# Shaping a minibinder against a TPR-repeat protein

The binder covers a mostly helical surface of a TPR-repeat-containing protein from Microbacteriaceae, where patches of alanine and other nonpolar residues lie among many acidic side chains.

Target sequence: MAALLVDEDPETANLHALSAARRAGRVAVVRETAAITAYRTGDFATALRELRTYRRISGKNDQLPMMVDCERGLGRPERALELGRSIDRAALDTAVQVELAIAMSGARLDLGNPTAALGELEIPQLDPSTAYSWSPALYSAYAATLEELGRQDEADEWWARVDRAAAALAEIADENAWETVDVVEEEVEGHDEHDAVVGDEPVAGDEHGAGALDDTDQLGDDVDPDDDLGEIDDDNPRDVDGSAAD

Starting binder, 69 residues: MRYFYEAEFPLKNLKQRHPYTFEDDGSIVFEFDDEDDALAKARLFRVFGFDVEVWREGDKYYLRIDFSV

Predicted starting complex, target first:
Amino acid sequence: MAALLVDEDPETANLHALSAARRAGRVAVVRETAAITAYRTGDFATALRELRTYRRISGKNDQLPMMVDCERGLGRPERALELGRSIDRAALDTAVQVELAIAMSGARLDLGNPTAALGELEIPQLDPSTAYSWSPALYSAYAATLEELGRQDEADEWWARVDRAAAALAEIADENAWETVDVVEEEVEGHDEHDAVVGDEPVAGDEHGAGALDDTDQLGDDVDPDDDLGEIDDDNPRDVDGSAAD
Amino acid sequence: MRYFYEAEFPLKNLKQRHPYTFEDDGSIVFEFDDEDDALAKARLFRVFGFDVEVWREGDKYYLRIDFSV
């Protein structure tokens, strides 16, 4: 679109290009939001399509970890690994590097390779001296992987670090009122009436669509089709599956 | 919780170490023998962004974690 106007007037062409760039930015945010919603409901095929479009429009790789996890959710852990390796990790923000390491370790575990999974998690951010927002998740993945390797004593130490990191983050974020307010003594059962608390739960998605859908693209798109052909099996992240349908 | 992969491992650990039941609303309720352990896990899942509730019935402590969208 913008290139068609260069032959007329450079200043006018620049104004059109700037307007197109602003519209593309708003479209990218819409795509990212749709992807996150689909991902949280377990619709990994839709989420992955929207994230490919988001990446094409925005030029950003900040959602690469979610894309990797979508491939896992679709039962394609080998594709997840290929995707996670396609970007220079050092070019990602620090938090994104951690998220990617966790998603990649999950893909390695899906393939039955806990040694490789542990290697994915041995990143500089695995520093137990400071509690960052990512520390409980990273330490948990490391601990769980050590357990898969039979290194239980080390895993127990890391689970203790998970709890300490979470406690430190909770102190920063204020107190957790639930934890300190309502431990109720009872002679009679009645906890079913206690589920007035509302929560949200992601739903597992279904398979990837049939190839690229590039003609559904937005204004000002590049031409990069998401022709990821390596659909394998419909294999969910295991630990949350039991409740996803409801 | 932002992403399945962030909570995947802590949830697996809970399921391996504690009896649990599924609720009609999609929540999971875990049973603990120790109050401090239940509170520690409640803090962990709250940090991940889940709604949680802890209560006691007799000698046991319960942690409910809501996974709804």
């Amino acid at each position: 679109m913008a290139a068609l106007l260069v032959d007329e007037d450079p200043e006018t062409a620049n104004l059109h290009a700037l307007s197109a760039a602003r519209r593309a930015g708003r479209v990218a945010v819409v795509r990212e939001t749709a992807a996150i919603t689909a991902y949280r409901t377990g619709d990994f095929a839709t989420a992955l399509r929207e994230l490919r479009t988001y990446r094409r429009i925005s030029g950003k790789n900040d959602q690469l970890p979610m894309m990797v996890d979508c491939e896992r959710g679709l039962g394609r852990p080998e594709r997840a690994l290929e995707l996670g390796r396609s970007i220079d990790r050092a070019a990602l923000d620090t938090a994104v590097q951690v998220e990617l390491a966790i998603a990649m370790s999950g893909a390695r575990l899906d393939l039955g390779n806990p040694t490789a999974a542990l290697g994915e998690l041995e990143i500089p951010q695995l520093d137990p001296s400071t509690a960052y927002s990512w520390s409980p998740a990273l330490y948990s993945a490391y601990a769980a992987t050590l357990e898969e390797l039979g290194r239980q004593d080390e895993a127990d130490e890391w689970w203790a670090r998970v709890d300490r990191a979470a406690a430190a983050l909770a102190e920063i974020a204020d107190e957790n009122a639930w934890e300190t307010v309502d431990v109720v003594e009872e002679e009679v059962e009645g906890h079913d009436e206690h589920d007035a608390v509302v929560g949200d739960e992601p739903v597992a998605g279904d398979e990837h669509g049939a190839g690229a859908l590039d003609d559904t693209d937005q204004l000002g798109d590049d031409v990069d089709p998401d022709d990821d052909l390596g659909e394998i099996d419909d294999d969910n992240p295991r630990d949350v599956d039991g409740s996803a349908a409801d | 919780m932002r992403y399945f992969y962030e909570a995947e491992f802590p949830l697996k650990n809970l399921k391996q170490r504690h009896p649990y039941t599924f609720e009609d609303d999609g929540s999971i309720v875990f049973e603990f023998d120790d109050e401090d352990d239940a509170l520690a896990k409640a803090r962990l899942f709250r940090v991940f962004g889940f709604d949680v509730e802890v209560w006691r019935e007799g000698d046991k402590y319960y942690l409910r974690i809501d996974f709804s969208v």

Binder helix 1 initially runs from target Y39 past I102 and A141 to W159, while helix 2 covers target P136, A137 and the stretch from V162 to A170.

All structures and outcomes here are computed, so any shift in binding is a prediction rather than a measurement. Each step makes its changes to the incumbent, the best binder so far, and is judged against it.

## 1. What do E23L in strand 1 and F67Y in a loop do?

Result: The pair is predicted to be harmful. Position 23 makes no lasting contact either way, and the new tyrosine only grazes target R40. As the binder shifts, its A40 leaves target D163 and its V69 leaves target R40, which may explain the decline.

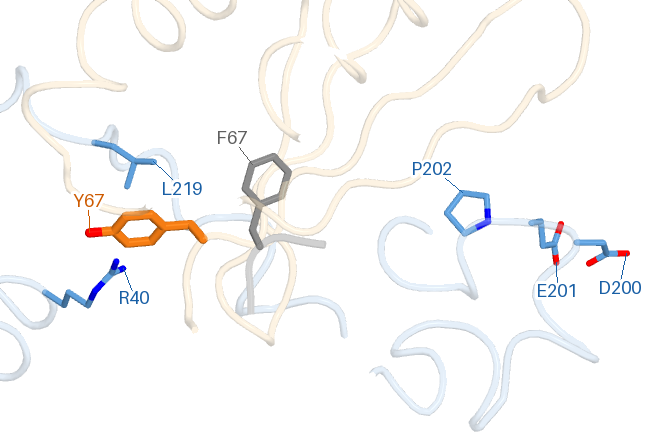
F67Y near target R40, with the old side chain gray, the new one orange and target residues blue. Each close-up shows one of several predicted models, with close polar atoms joined by dashes; some don't hold up in repeat predictions, and the text doesn't count them.

## 2. How do F4W and F9P in helix 1 fare with loop change V69Q?

Result: The variant is inferior by the score. Tryptophan adds a backbone hydrogen bond with target Y39. However, proline keeps only target A141 of the patch phenylalanine covered (L109, S140, A141, A144), and glutamine gives up valine's packing against target R40 and T41. The cost cannot be assigned to one change.

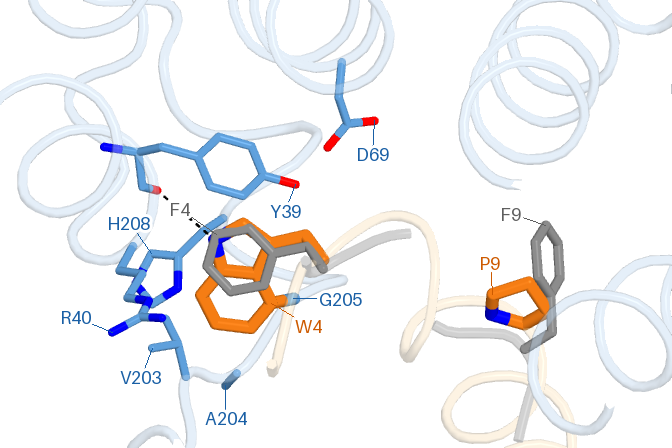
F4W and F9P, with target Y39, R40 and D69.

## 3. What follows from F9P, P10A and N13H, all in helix 1?

Result: This design is superior by the score and becomes the incumbent. Proline again touches only target A141, but position 10 moves from target S140 to W159. Histidine keeps asparagine's packing on W159 and adds hydrogen bonds to it and to target E147. A ring that both packs and hydrogen-bonds plausibly suits this partly polar site, though the three changes share the credit.

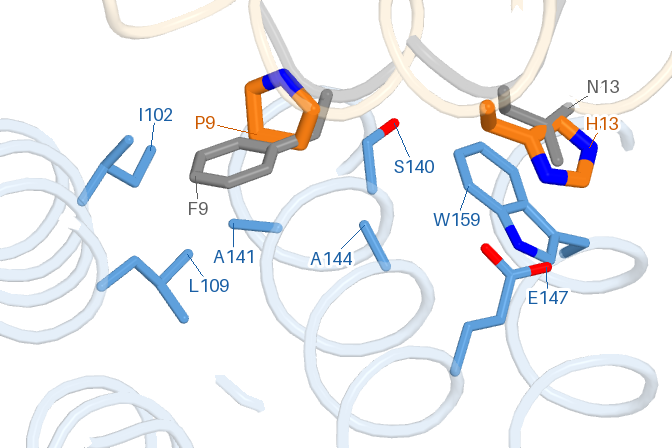
F9P and N13H, with target A141, E147 and W159.

## 4. What about H13Y in helix 1 with loop change V69A?

Result: The changes are predicted to be harmless, with no gain, so the incumbent stays. Tyrosine still lies against target W159 but loses both of histidine's hydrogen bonds, and alanine hardly reaches target R40. New packing of binder P9 on target S140 may compensate.

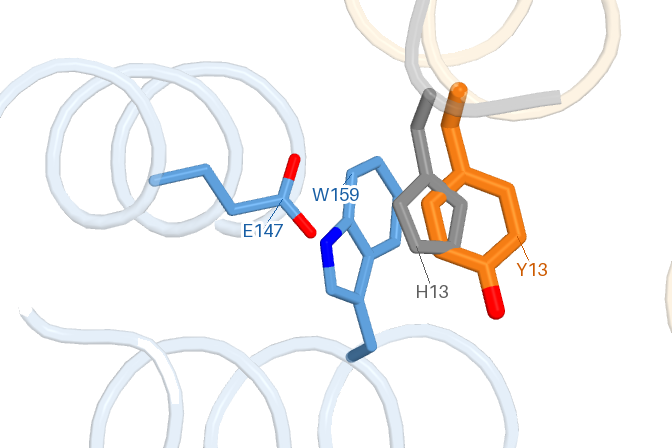
H13Y beside target E147 and W159.

## 5. What happens with F4L and A10R in helix 1?

Result: The design is far inferior by the score. The binder sits differently, with leucine on target F44 instead of Y39 and arginine on target S140 instead of W159. A long, charged side chain may fit poorly where alanine met the tryptophan ring.

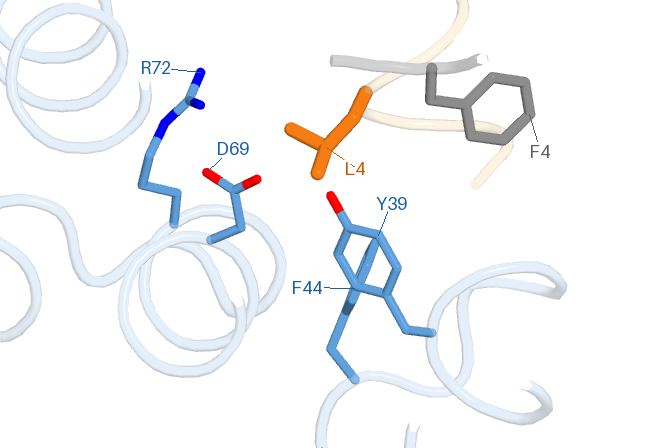
F4L with target Y39 and F44, the old binder overlaid on the new pose.

## 6. How do E6Q and A10V in helix 1 compare?

Result: They are about level with the incumbent and are not kept. Glutamine replaces a like-charge pairing with target E99 by a hydrogen bond, while valine preserves the packing on target W159. The contacts look better, so they do not explain the tie.

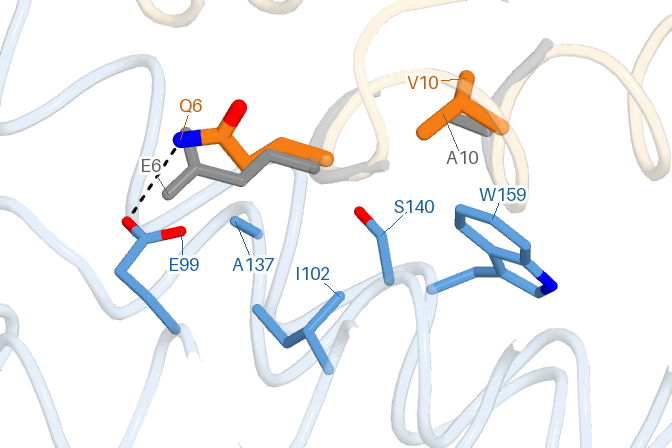
E6Q and A10V, with target E99, A137 and W159.

## 7. What comes of A10R in helix 1 with R43S in helix 2?

Result: The pair is predicted to be very harmful. No reliable placement of the binder emerges, so its new contacts are unknown. Previously, alanine rested on target W159 and R43 on target A167. Two large setbacks now include A10R, which casts suspicion on it without isolating it.

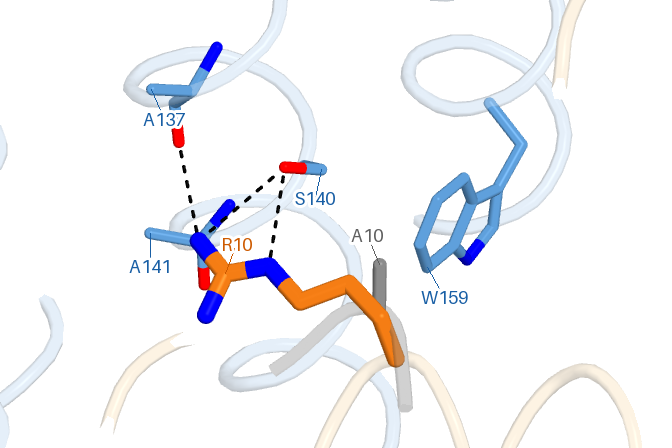
A10R, with target S140 and W159.

## 8. What do Y5E and Q16L in helix 1 do alongside L44A in helix 2?

Result: The variant is far inferior by the score, and its pose is too uncertain to interpret. In the incumbent, Y5 packs against target P65, M66, D69, E99 and A103, L44 covers target V162 and A166, and Q16 is peripheral. Removing two packing side chains while placing an acid near two others is a plausible cause.

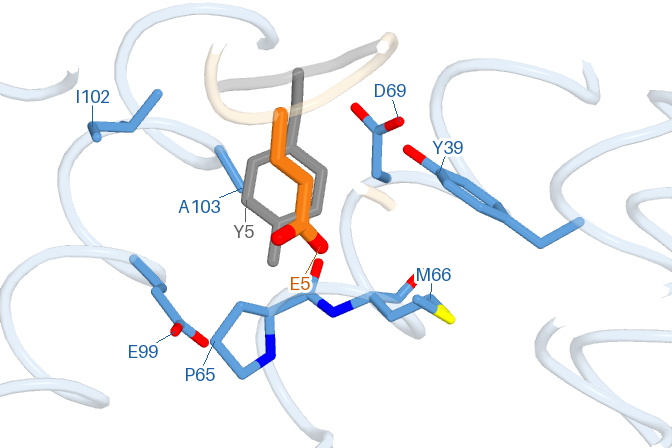
Y5E near target D69 and E99, the variant overlaid on the earlier pose.

## 9. How does F4W in helix 1 fare with E35R in helix 2?

Result: The pair is predicted to be helpful and is carried forward as the incumbent. Phenylalanine simply packed on target Y39. Tryptophan, larger and able to donate a hydrogen bond, packs on both Y39 and R40 and hydrogen-bonds to their backbone. Position 35, previously out of contact, now brushes target D200 and E207, where positive charge may help. Since F4W also appeared in the unsuccessful step 2, its companions seem to matter.

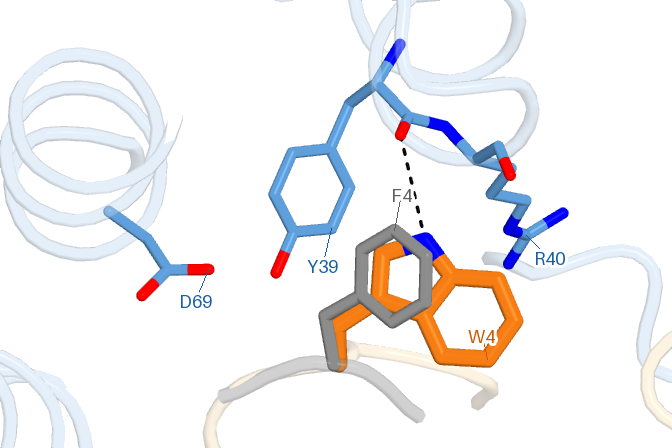
F4W with target Y39 and R40, the old binder overlaid on the new pose.

## 10. What about W4F in helix 1, K41Y in helix 2 and E53D in strand 3?

Result: This combination is inferior by the score. Phenylalanine loses tryptophan's hydrogen bonds and only skims target Y39, while tyrosine forfeits lysine's salt bridge to target D163. Binder Y5 also loses its hydrogen bond to target E99. These losses apparently outweigh a few new contacts and position 53's withdrawal from the like-charged target D214.

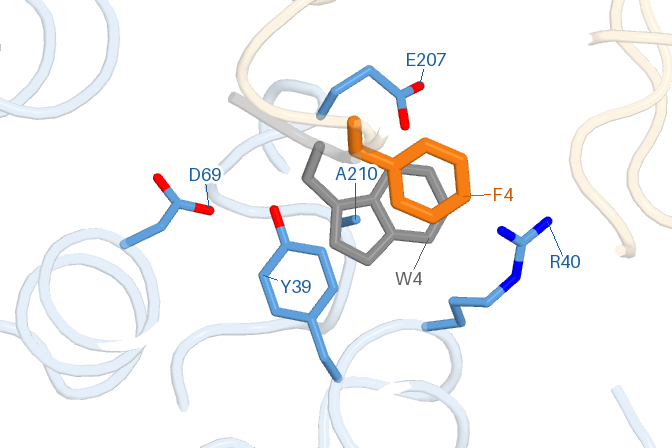
W4F beside target Y39 and R40.

## 11. What follows from W4L and E6L in helix 1 with E57R in strand 3?

Result: Together they are predicted to be harmless, but do not displace the incumbent. L4 scarcely meets target Y39, and R57 only brushes target E186. L6 trades charge repulsion for packing on target E99 and I102, perhaps offsetting the lost tryptophan. Position 4 can evidently hold leucine in this setting, unlike that of step 5.

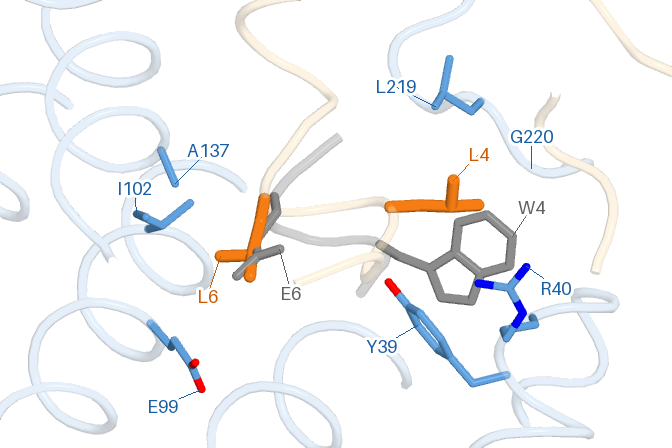
W4L and E6L, with target Y39, E99 and I102.

## 12. How do Y5F in helix 1 and E57R in strand 3 compare?

Result: The score is essentially unchanged, and the incumbent remains. Phenylalanine loses the hydrogen bond to target E99 but keeps all of tyrosine's packing, suggesting that the ring matters more than the hydroxyl. Binder Y3 gains a hydrogen bond to target Q63, and position 57 stays off the interface.

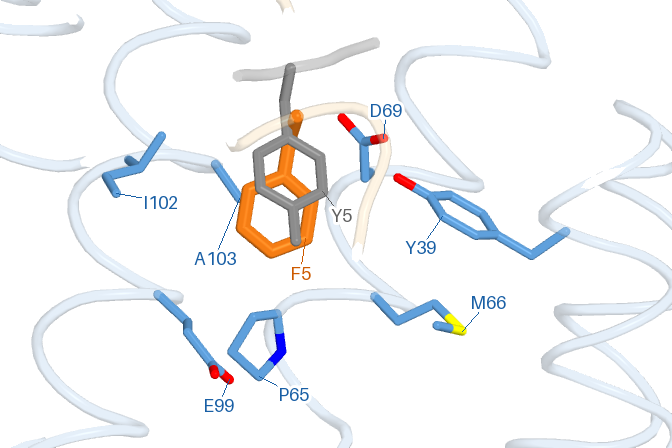
Y5F among target P65, D69, E99 and I102.

## 13. What do R17Y in helix 1 and V47Y in helix 2 do?

Result: The changes are predicted to be harmless and are not adopted. Y17 exchanges salt bridges to target E147 and D156 for packing on E147 and a hydrogen bond to Q152. Y47 leaves target A166, keeps L169, and reaches P136, A137 and the S133 backbone. Binder L44 and F48 each lose a contact, so the extra bulk seems mainly to redistribute packing.

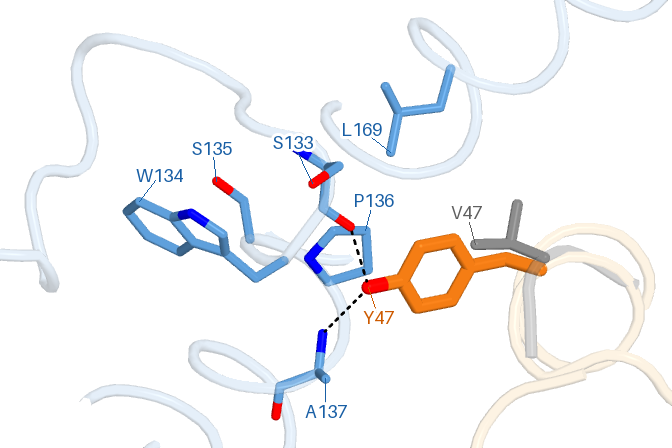
V47Y with target S133, P136 and L169, the old binder overlaid on the new pose.

## 14. What comes of Y5I in helix 1, R43Y in helix 2 and E53A in strand 3?

Result: The trio is predicted to be strongly harmful. The binder adopts another pose, in which isoleucine retains target P65, D69 and I102 but loses Y39, E99 and A103. Y43 swaps target A167 for W178, and A53 makes no lasting contact. As in step 8, a large drop accompanies loss of the ring at position 5, though other changes could contribute.

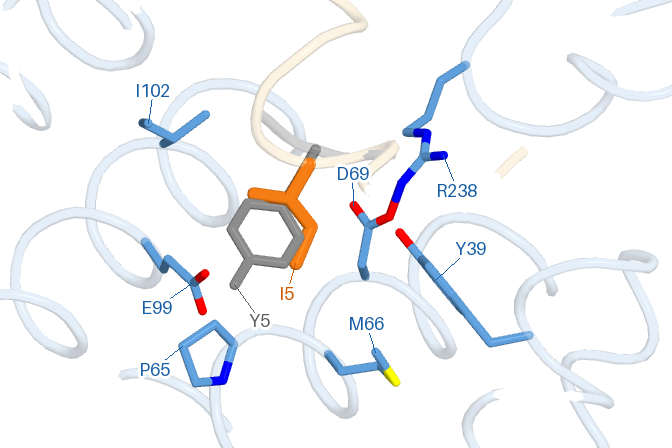
Y5I with target P65, E99 and I102, the old binder overlaid on the new pose.

## 15. What happens with the loop changes R2K and D51E?

Result: The variant roughly ties with the incumbent, which stays. Both changes preserve charge at the margins: position 2 grazes target R40 before and after, and position 51 remains out of contact.

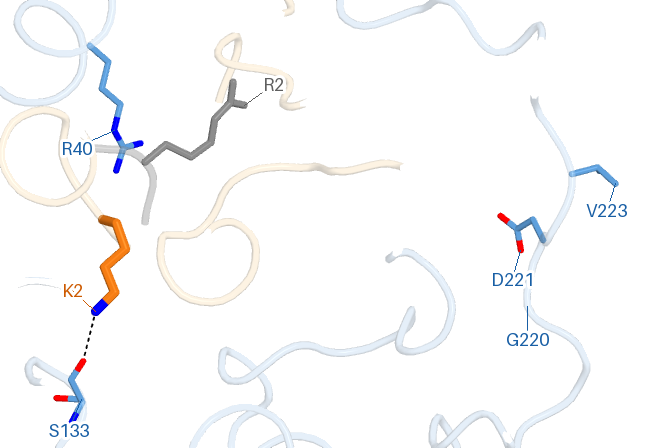
R2K near target R40.

## 16. How do D37V and L39F in helix 2 fare?

Result: They are predicted to be harmless, without earning a place. Valine removes an acid from beside target D163 but forms no contact of its own, and position 39 engages the target with neither side chain. Easing this repulsion brings no evident benefit.

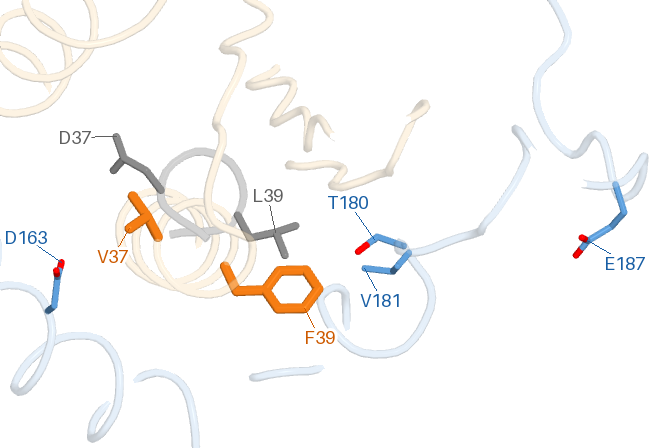
D37V and L39F, with target D163.

## 17. What about loop change Y3Q with Q16A in helix 1?

Result: The design is neither superior nor inferior by the score, and is set aside. Glutamine keeps tyrosine's packing on target M66 and adds a hydrogen bond to target R40, while alanine drops faint contacts with target E147 and E148. The pose differs, so these details deserve caution.

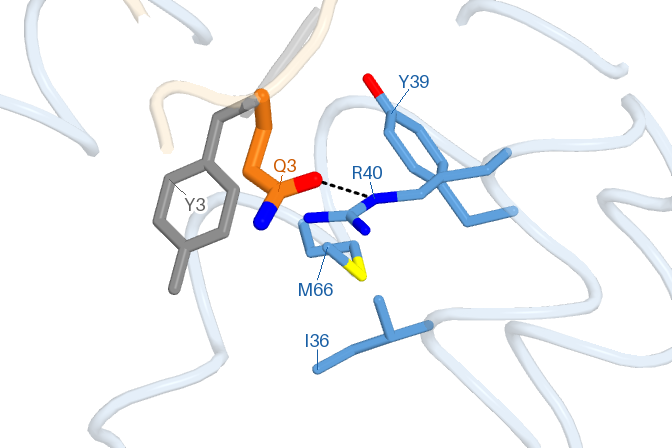
Y3Q with target R40 and M66, the old binder overlaid on the new pose.

## 18. What do R43K in helix 2, V54A in strand 3 and Y61F in strand 4 do?

Result: The set is predicted to be harmless, leaving the incumbent in place. Lysine keeps target A167 but not A170, position 54 stays out of contact, and position 61 loses only a glancing touch on target D200. Little of the interface is disturbed.

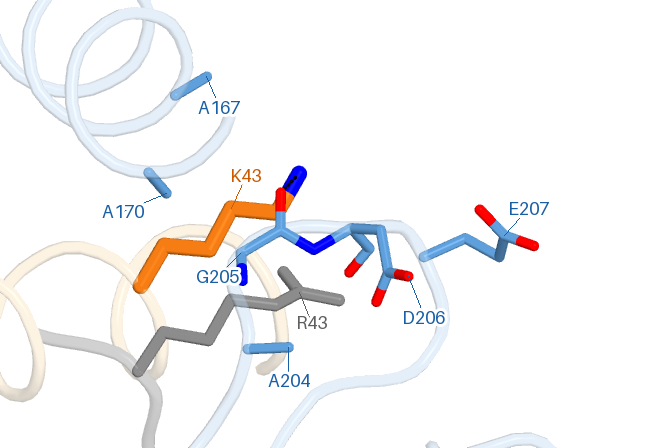
R43K beside target A167 and A170.

## The resulting design

The best design comes from step 9 and carries F4W, F9P, P10A, N13H and E35R. It is far superior to the start by the score, and its interface is predicted with confidence.

Its sequence: MRYWYEAEPALKHLKQRHPYTFEDDGSIVFEFDDRDDALAKARLFRVFGFDVEVWREGDKYYLRIDFSV

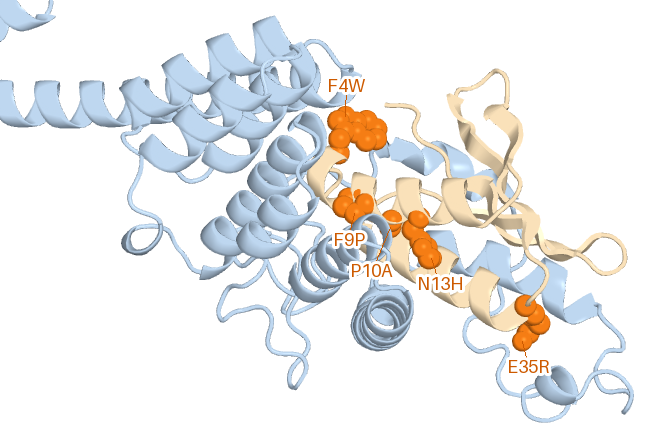
The final complex, with the target pale blue, the binder pale orange and side chains that differ from the start as orange spheres.

## What this target wants

In helix 1, the predictions favor an aromatic ring at binder position 5, against target P65, D69, E99 and I102. Tryptophan at 4 suits target Y39 and R40, though it is replaceable in some company. The favored arrangement around target A141, E147 and W159 has proline at 9, a small nonpolar residue at 10 and histidine at 13, where tyrosine is also tolerated.

In helix 2, nonpolar L44, V47 and F48 cover target V162, A166, L169, P136 and A137. Binder K12, R17 and K41 pair with target acids and E8 with target R72, although R17 can be exchanged.

The predictions argue against arginine at 10, a nonaromatic residue at 5, and giving up W4 and K41 together, with the caveat that every change was tested alongside others. Removing like charges at 6 or 37, or making conservative swaps at the margins, brings no predicted gain.